Designing an antibody Fv against a DUF1653 protein

The target was a bacterial DUF1653 domain-containing protein, with the sequence: MLKAGTYQHFKGNLYQVLHLARHSETEEYLVVYHPQANPTDIWVRPLSMFDETITREGKTFKRFTFIE

The starting Fv, numbered sequentially along VH and along VL, was: VH: QVKLQQSGAEFVKAGASVKLSCKTSGYTFTDLVIHWVKQSPGQGLEWIGEIDPESDTINYNQKFKGKATLTVDKSSSTAYMHLNSLTSEDSAVYYCTSRFNNIWSWGQGTTVTVSS VL: DIELTQSPLSLPVSLGDQASISCTSSQSLSPKILKYTFHWYLQKPGQSPKLLIYTGSNRASGVPDRFSGSGSGTDFTLKISRVEAADLGIYFCSQLLNGLLTFGGGTKLEIK

Structure prediction before any mutation:
């Protein structure tokens, strides 16, 4: 389950996750979030892409890391 | 581990321009954000700006808008900083630095000396 | 505006002393977020800054355990339990928040 709260993108910027939403037609889960610095700039992203573990050059890391 | 290799020292006259380079290796260039930092003699560190090679997004410290121009060359995994209209106050060591998983790696610095 | 207020500016010590350096963030975000974005560096003479402590309290690779970082609210402290000659130089705190990379004014650790 994805926690609502503050996340850090692997490039360093902070984001606030507000909700986990379900697309009414496709039933895909979407993460509703905004940049920490701009609360009115609301974005959505598929859960699978938001919660992704990335492998680069033999290293694994999270695209977004939960802080609190 | 990310490594950053900077270009050599620059000795230039006031009014001229200089272009500094920062070649990265050891990690995927487009996953990095390259920051530039100024250190004047006996002074602290001043953030100049950052560039994201994936999106070409650039953020400048307001103090350095008009002075510095940041660019990248993806094919050579190299970031550049162009400084224009140099004065003696631009004499400093300039660093590039980048973050991966909260680990910051720094280039060795490039000294720019501006003569009148 | 994000400001990091670092103290002292100069810290004269004898080898073997304990040293303590403070840095205060001007931001009013939660203590956990402030700590997570907070780092310490050492710059030895003639060298680039080297990361010592990341995320407020984690030592970077190769940093001896006599270095420790801690934070409480907006206040952050770097301690060196027994100063060695290799520890001399200028210490900086740093924070990346809201797209801005900020540095403290530096603390010169030097021999009395």

Every structure and every effect on binding described here is a computational prediction, not an experimental measurement.

We began with VL K32W+I33K, in CDR-L1, which ranked lower than the starting design. Originally, VL K32 lay against target I67 and E68, and VL I33 against target T6 and E68, all strand residues. The variant could not be placed reliably on the target, so there were no new contacts to interpret. The starting design remained our reference, the best so far and the base for the next mutations.

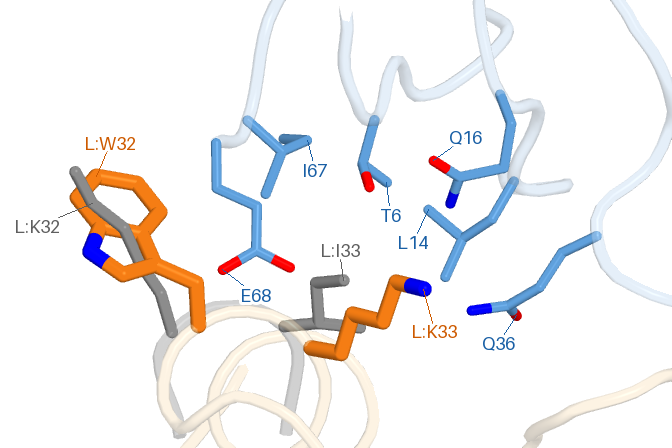
VL K32W+I33K near target T6, I67 and E68, with old side chains in gray, new ones in orange and target residues in blue. Throughout, dashed lines are the polar contacts of just the one model drawn; the text counts only contacts that most of the models share.

VH T30F+D31Y, in CDR-H1, ranked about level with the reference. VH position 30 kept its hydrogen bond to target K11, which used the backbone and so needed no particular side chain. VH D31 had rested against target F10 and formed a salt bridge with R56. The tyrosine hydrogen-bonded to R56 instead and spread across target F10, I54, R56 and F61. Broader contact may have offset the lost charge pair, and the mutations were not kept.

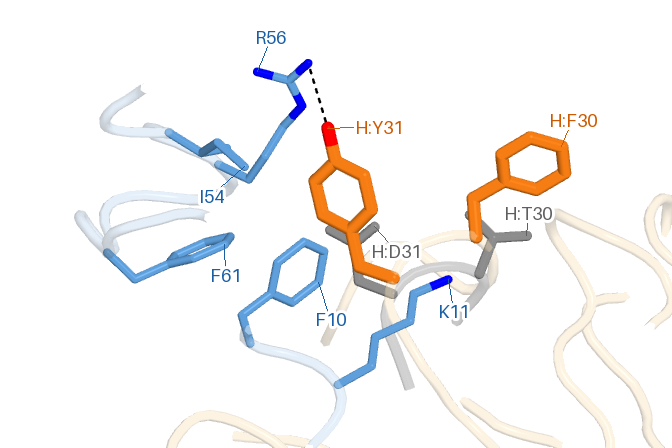
VH T30F+D31Y with target F10, K11, I54, R56 and F61.

The calculation disfavored VH D31S+N102G. These mutations removed the carboxylate that paired with target R56 and the CDR-H3 amide that hydrogen-bonded to target Q8. No dependable model of the complex emerged, and the loss could not be assigned to either mutation.

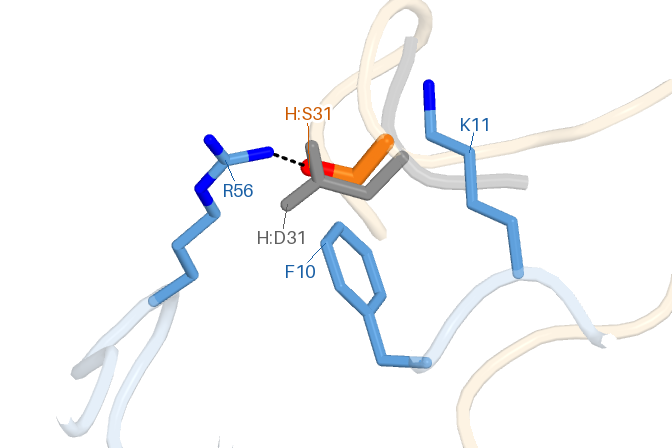
VH D31S with target F10, K11 and R56.

VH L32K, in CDR-H1, left the ranking essentially unchanged. The leucine had only grazed target K11, and the lysine found no lasting partner. Nearby, VH R99 gained hydrogen bonds to target N13 and the K11 backbone, while VH T28 lost those to target E57. These shifts may have cancelled, and the reference stayed.

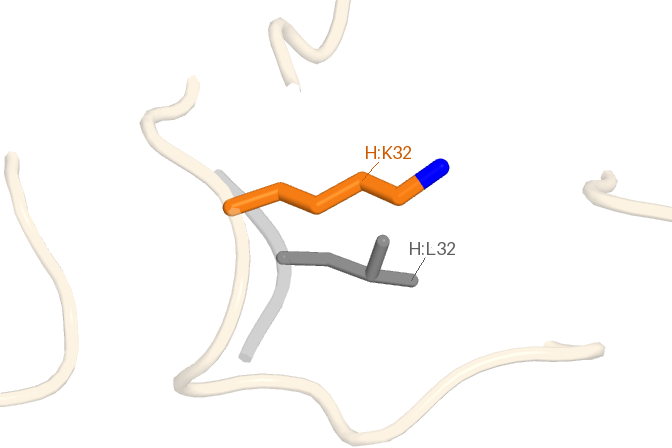
VH L32K, with no target residue close enough to be drawn.

VH D56G+VL T37L ranked higher and became the reference. VH position 56, in CDR-H2, made no persistent contact with the target as either residue. In CDR-L1, VL T37 had scarcely reached target L14, whereas the leucine settled against it. Burying two nonpolar side chains together is a plausible source of the gain, although an indirect contribution from the glycine could not be excluded.

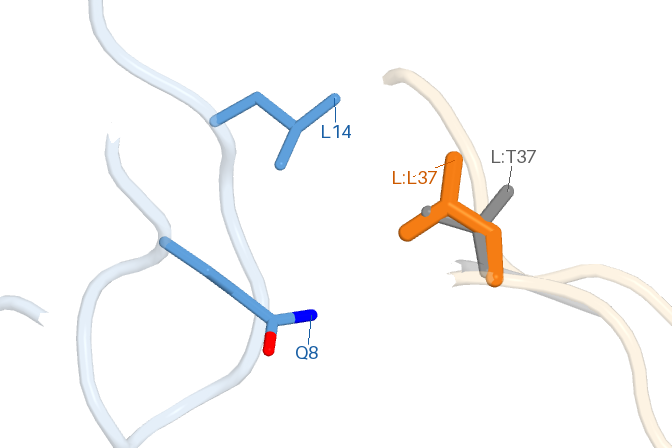
VL T37L with target Q8 and L14.

VH D52W, in CDR-H2, ranked far lower. The aspartate had lain against K11, in a target loop, and formed a salt bridge with it. Tryptophan touched target K11 and N13 but offered no negative charge, and the CDR-H3 contacts rearranged as well. The likely lesson is that this lysine needed a compact, charged partner, for which extra surface was a poor substitute.

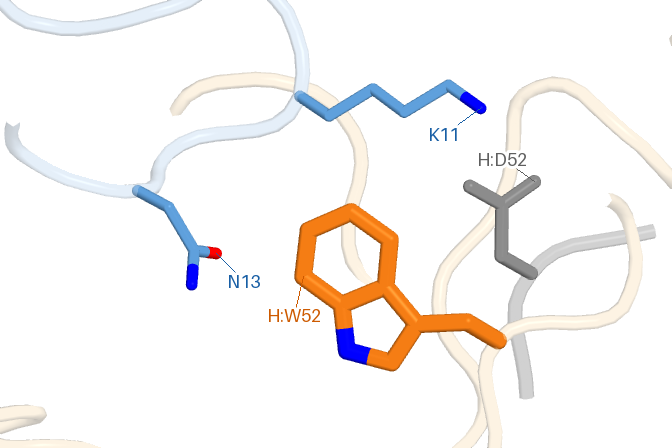
VH D52W with target K11 and N13.

The calculation strongly favored VH R99F, in CDR-H3, and it was carried forward. The arginine had hydrogen-bonded to target Q8 and the F10 backbone, and rested against G12. Phenylalanine gave up those bonds and lay against target K11 and G12. Alongside it, VH F100 shifted from target K59 to F10, and VH N101 gained contact with F10, including a hydrogen bond between their backbones. A flat ring probably suited the surface exposed at a glycine, and removing a positive charge beside target K11 may also have helped. The backbone bond alone seemed insufficient, since it had also appeared with VH D52W.

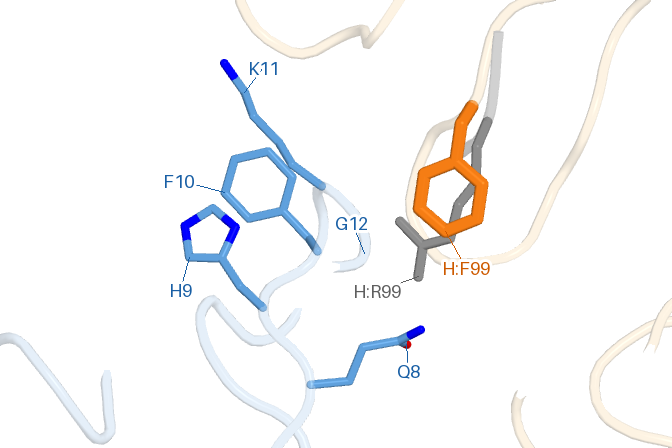
VH R99F with target Q8, H9, F10, K11 and G12.

VH D31I+E54K was neither favored nor disfavored, and was set aside. The isoleucine lost the salt bridge to target R56 but contacted F10 and F61. In CDR-H2, VH E54 had paired with target K11, which the new lysine hardly reached. Nonpolar contact may have compensated, along with new hydrogen bonds from VH Y27 and VL K32 to the target backbone. The salt bridge from VH E54 thus looked more dispensable than that from VH D52.

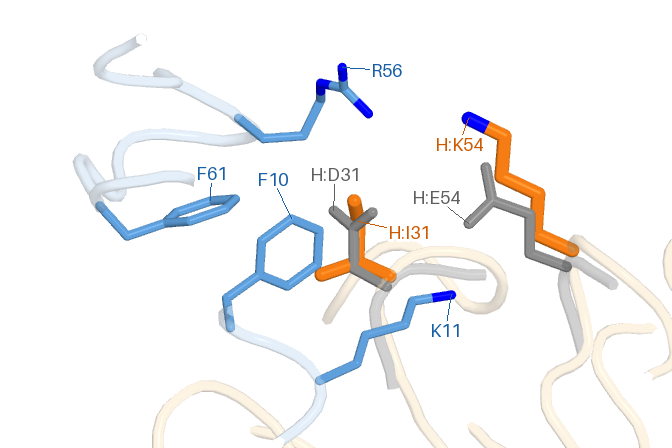
VH D31I+E54K with target F10, K11, R56 and F61.

With VL L97V, in CDR-L3, the ranking held steady and so did the reference. The leucine had just brushed target L14, and the shorter valine lost touch, while VL N98 gained a hydrogen bond to the L14 backbone. This side chain apparently contributed little.

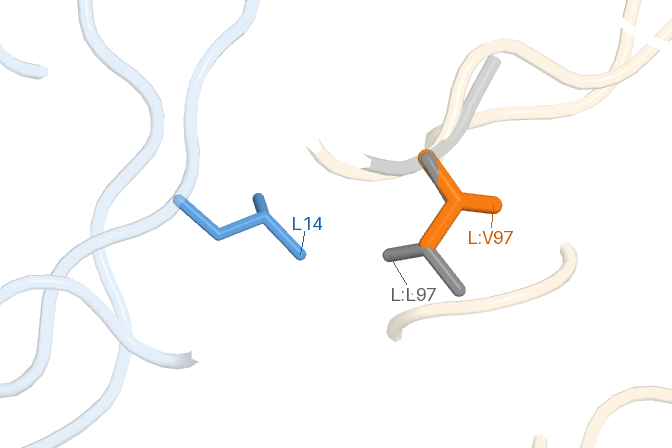
VL L97V with target L14.

VL K32L also ranked alongside the reference and was not adopted. The lysine had contacted target I67 and E68, and the leucine retained only E68. Despite the neighboring glutamate, a positive charge here seemed unnecessary.

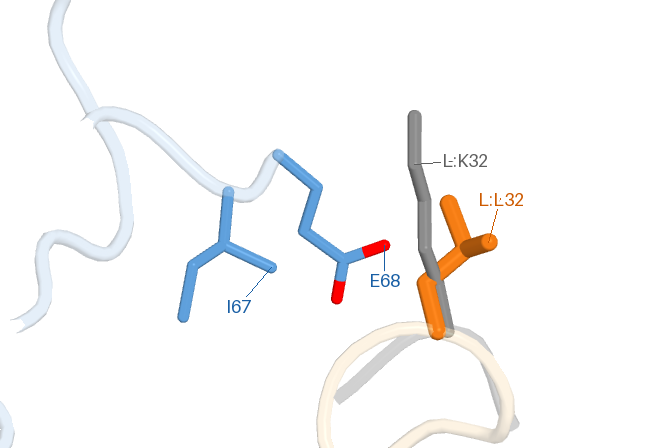
VL K32L with target I67 and E68.

VH D31V+VL I33Q was strongly disfavored. The valine kept contact with target F10 but lost the salt bridge to R56. The glutamine preserved the isoleucine's contacts with target T6 and E68, and added hydrogen bonds to both and to Q36. Polar groups must shed water to form such bonds, so more bonds need not mean better predicted binding. Because VH position 31 had tolerated isoleucine, suspicion fell on the VL mutation, but neither was tested alone.

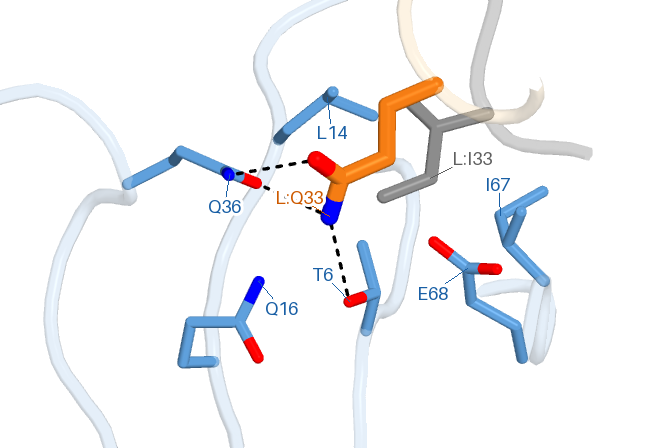
VL I33Q with target T6, L14, Q36, I67 and E68.

VH F99Y ranked about the same as the reference. The ring stayed against target K11 and G12, and the tyrosine added a hydrogen bond to Q8. This suggested that the ring itself was what mattered, and phenylalanine was retained.

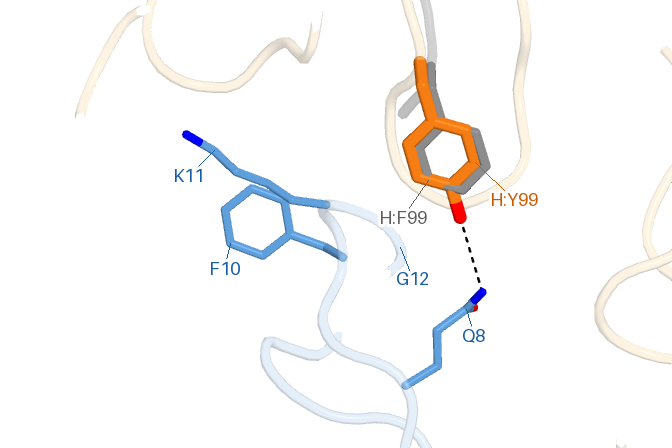
VH F99Y with target Q8, F10, K11 and G12.

VH F100N, in CDR-H3, made no appreciable difference to the ranking and was not kept. The phenylalanine had sat against target F10 and F61, which the asparagine only skimmed. VH N101 moved its side-chain contact from target F10 to F61, but the contacts did not really explain why losing the ring cost so little.

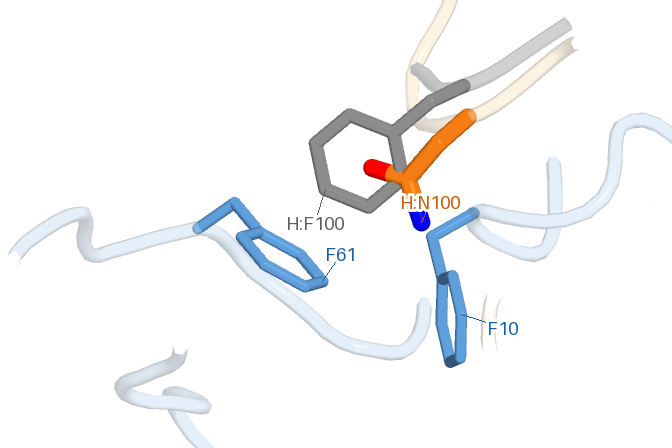
VH F100N with target F10 and F61.

VL I33Y+L97I fell far below the reference. The tyrosine contacted target L14 in place of T6, stayed against E68 and hydrogen-bonded to it through its backbone. Meanwhile, VL S30 lost its hydrogen bond to target E68, and VL Y36 lost contact with target Q8. The new isoleucine at VL position 97 made no stable contact. Since valine had been tolerated there, the likelier cause was that replacing VL I33 disturbed the seating of CDR-L1.

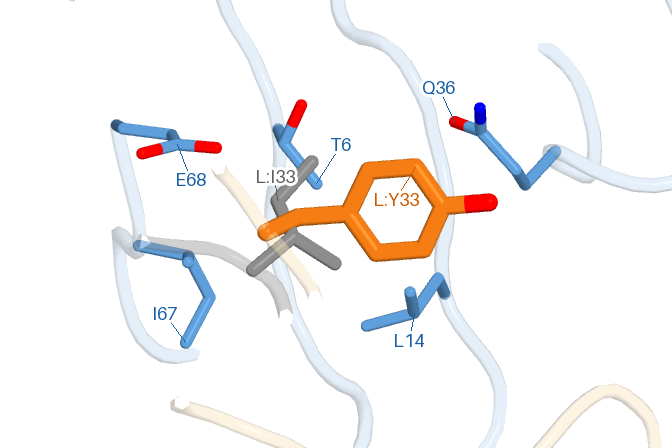
VL I33Y with target T6, L14, Q36, I67 and E68.

The calculation was indifferent to VH Y27R+T30Y, in CDR-H1, so the reference stood. VH Y27 had leaned against target R56, whereas the arginine brought its positive charge close to target K59. VH position 30 again kept its backbone hydrogen bond to target K11. VL K32 gained a bond to the backbone of target I67, though whether that offset any repulsion was unclear.

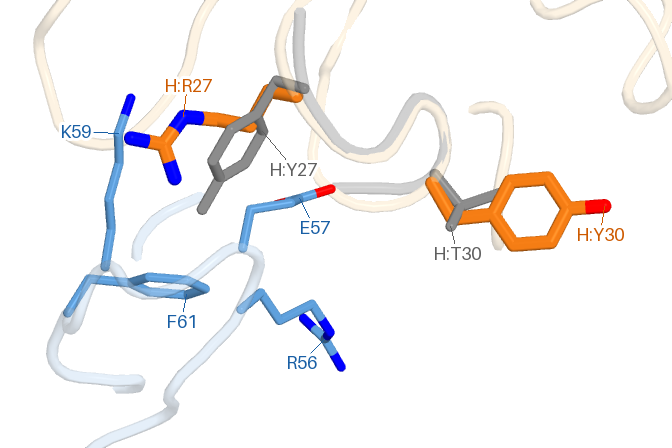
VH Y27R+T30Y with target R56, E57, K59 and F61.

VH V33R+F99P ranked lower. In CDR-H1, the arginine kept the valine's contact with target K11 and extended to N13, while VH D52 no longer lay as closely against K11. The proline made only glancing contact with target F10 and K11, where the ring had covered K11 and G12. Either the missing ring or the added positive charge beside the lysine could have been responsible.

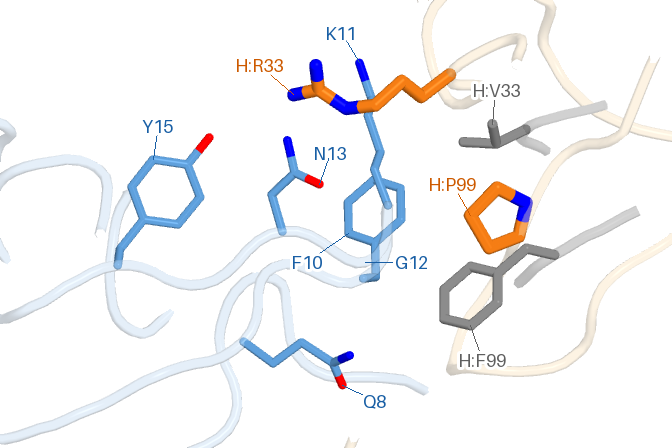
VH V33R+F99P with target F10, K11, G12 and N13.

VH F100L+VL A60L was favored by the calculation and became the reference. The VH leucine kept the phenylalanine's contacts with target F10 and F61 and added K59. VH Y27 also gained contact with target K59 and F61, and VH N101 with F61. VL position 60, in CDR-L2, had no consistent target contact before or after. A smaller nonpolar side chain may have let the VH loops close around this patch, although the two mutations were never separated.

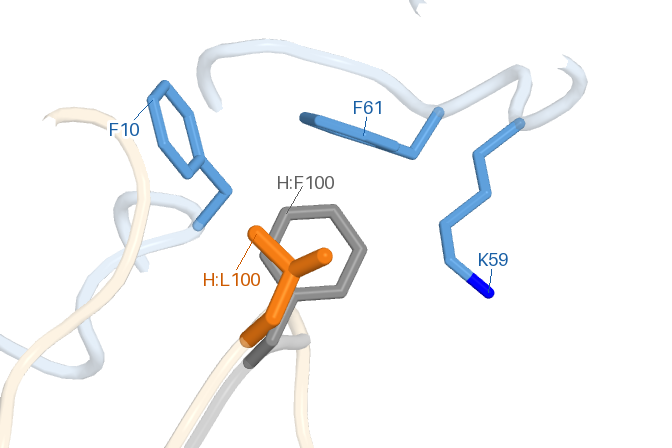
VH F100L with target F10, K59 and F61.

That variant was the best overall, ranking far higher than the start, with a confidently predicted interface. It carried VH D56G+R99F+F100L and VL T37L+A60L, and its sequence was: VH: QVKLQQSGAEFVKAGASVKLSCKTSGYTFTDLVIHWVKQSPGQGLEWIGEIDPESGTINYNQKFKGKATLTVDKSSSTAYMHLNSLTSEDSAVYYCTSFLNNIWSWGQGTTVTVSS VL: DIELTQSPLSLPVSLGDQASISCTSSQSLSPKILKYLFHWYLQKPGQSPKLLIYTGSNRLSGVPDRFSGSGSGTDFTLKISRVEAADLGIYFCSQLLNGLLTFGGGTKLEIK

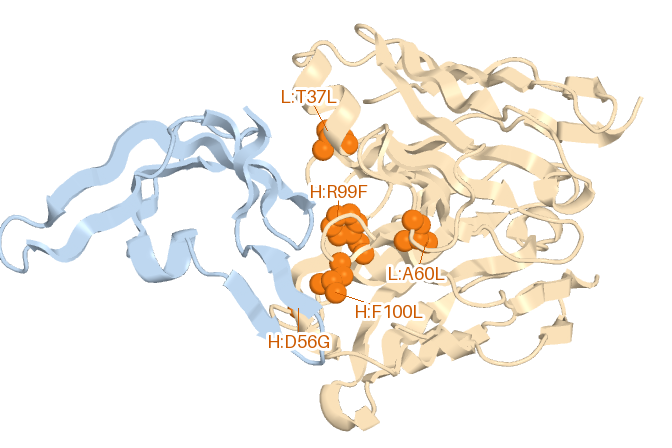
The final complex, with the target in pale blue, the binder in pale orange and side chains that differ from the start as orange spheres.

So what did this target want from a binder? The predictions favored a close fit around its F10, K11 and G12, with an aromatic ring at VH position 99 and aspartate at VH position 52 to pair with K11. These were the clearest lessons, because single mutations isolated them. With less certainty, they favored leucine at VH position 100, against target F10, K59 and F61, and at VL position 37, against target L14.

They also supported keeping VL I33 against target T6 and E68, since every variant that replaced it ranked lower, though always with a second mutation. VH position 31 accepted aspartate for target R56, or a tyrosine or isoleucine that reached target F61, while variants with the smaller serine or valine fared worse. VH positions 30, 32 and 54 and VL positions 32 and 97 appeared more forgiving. The predictions argued against trading VH D52 for bulk, against combining arginine at VH position 33 with proline at 99, and against assuming that extra hydrogen bonds alone would improve a design.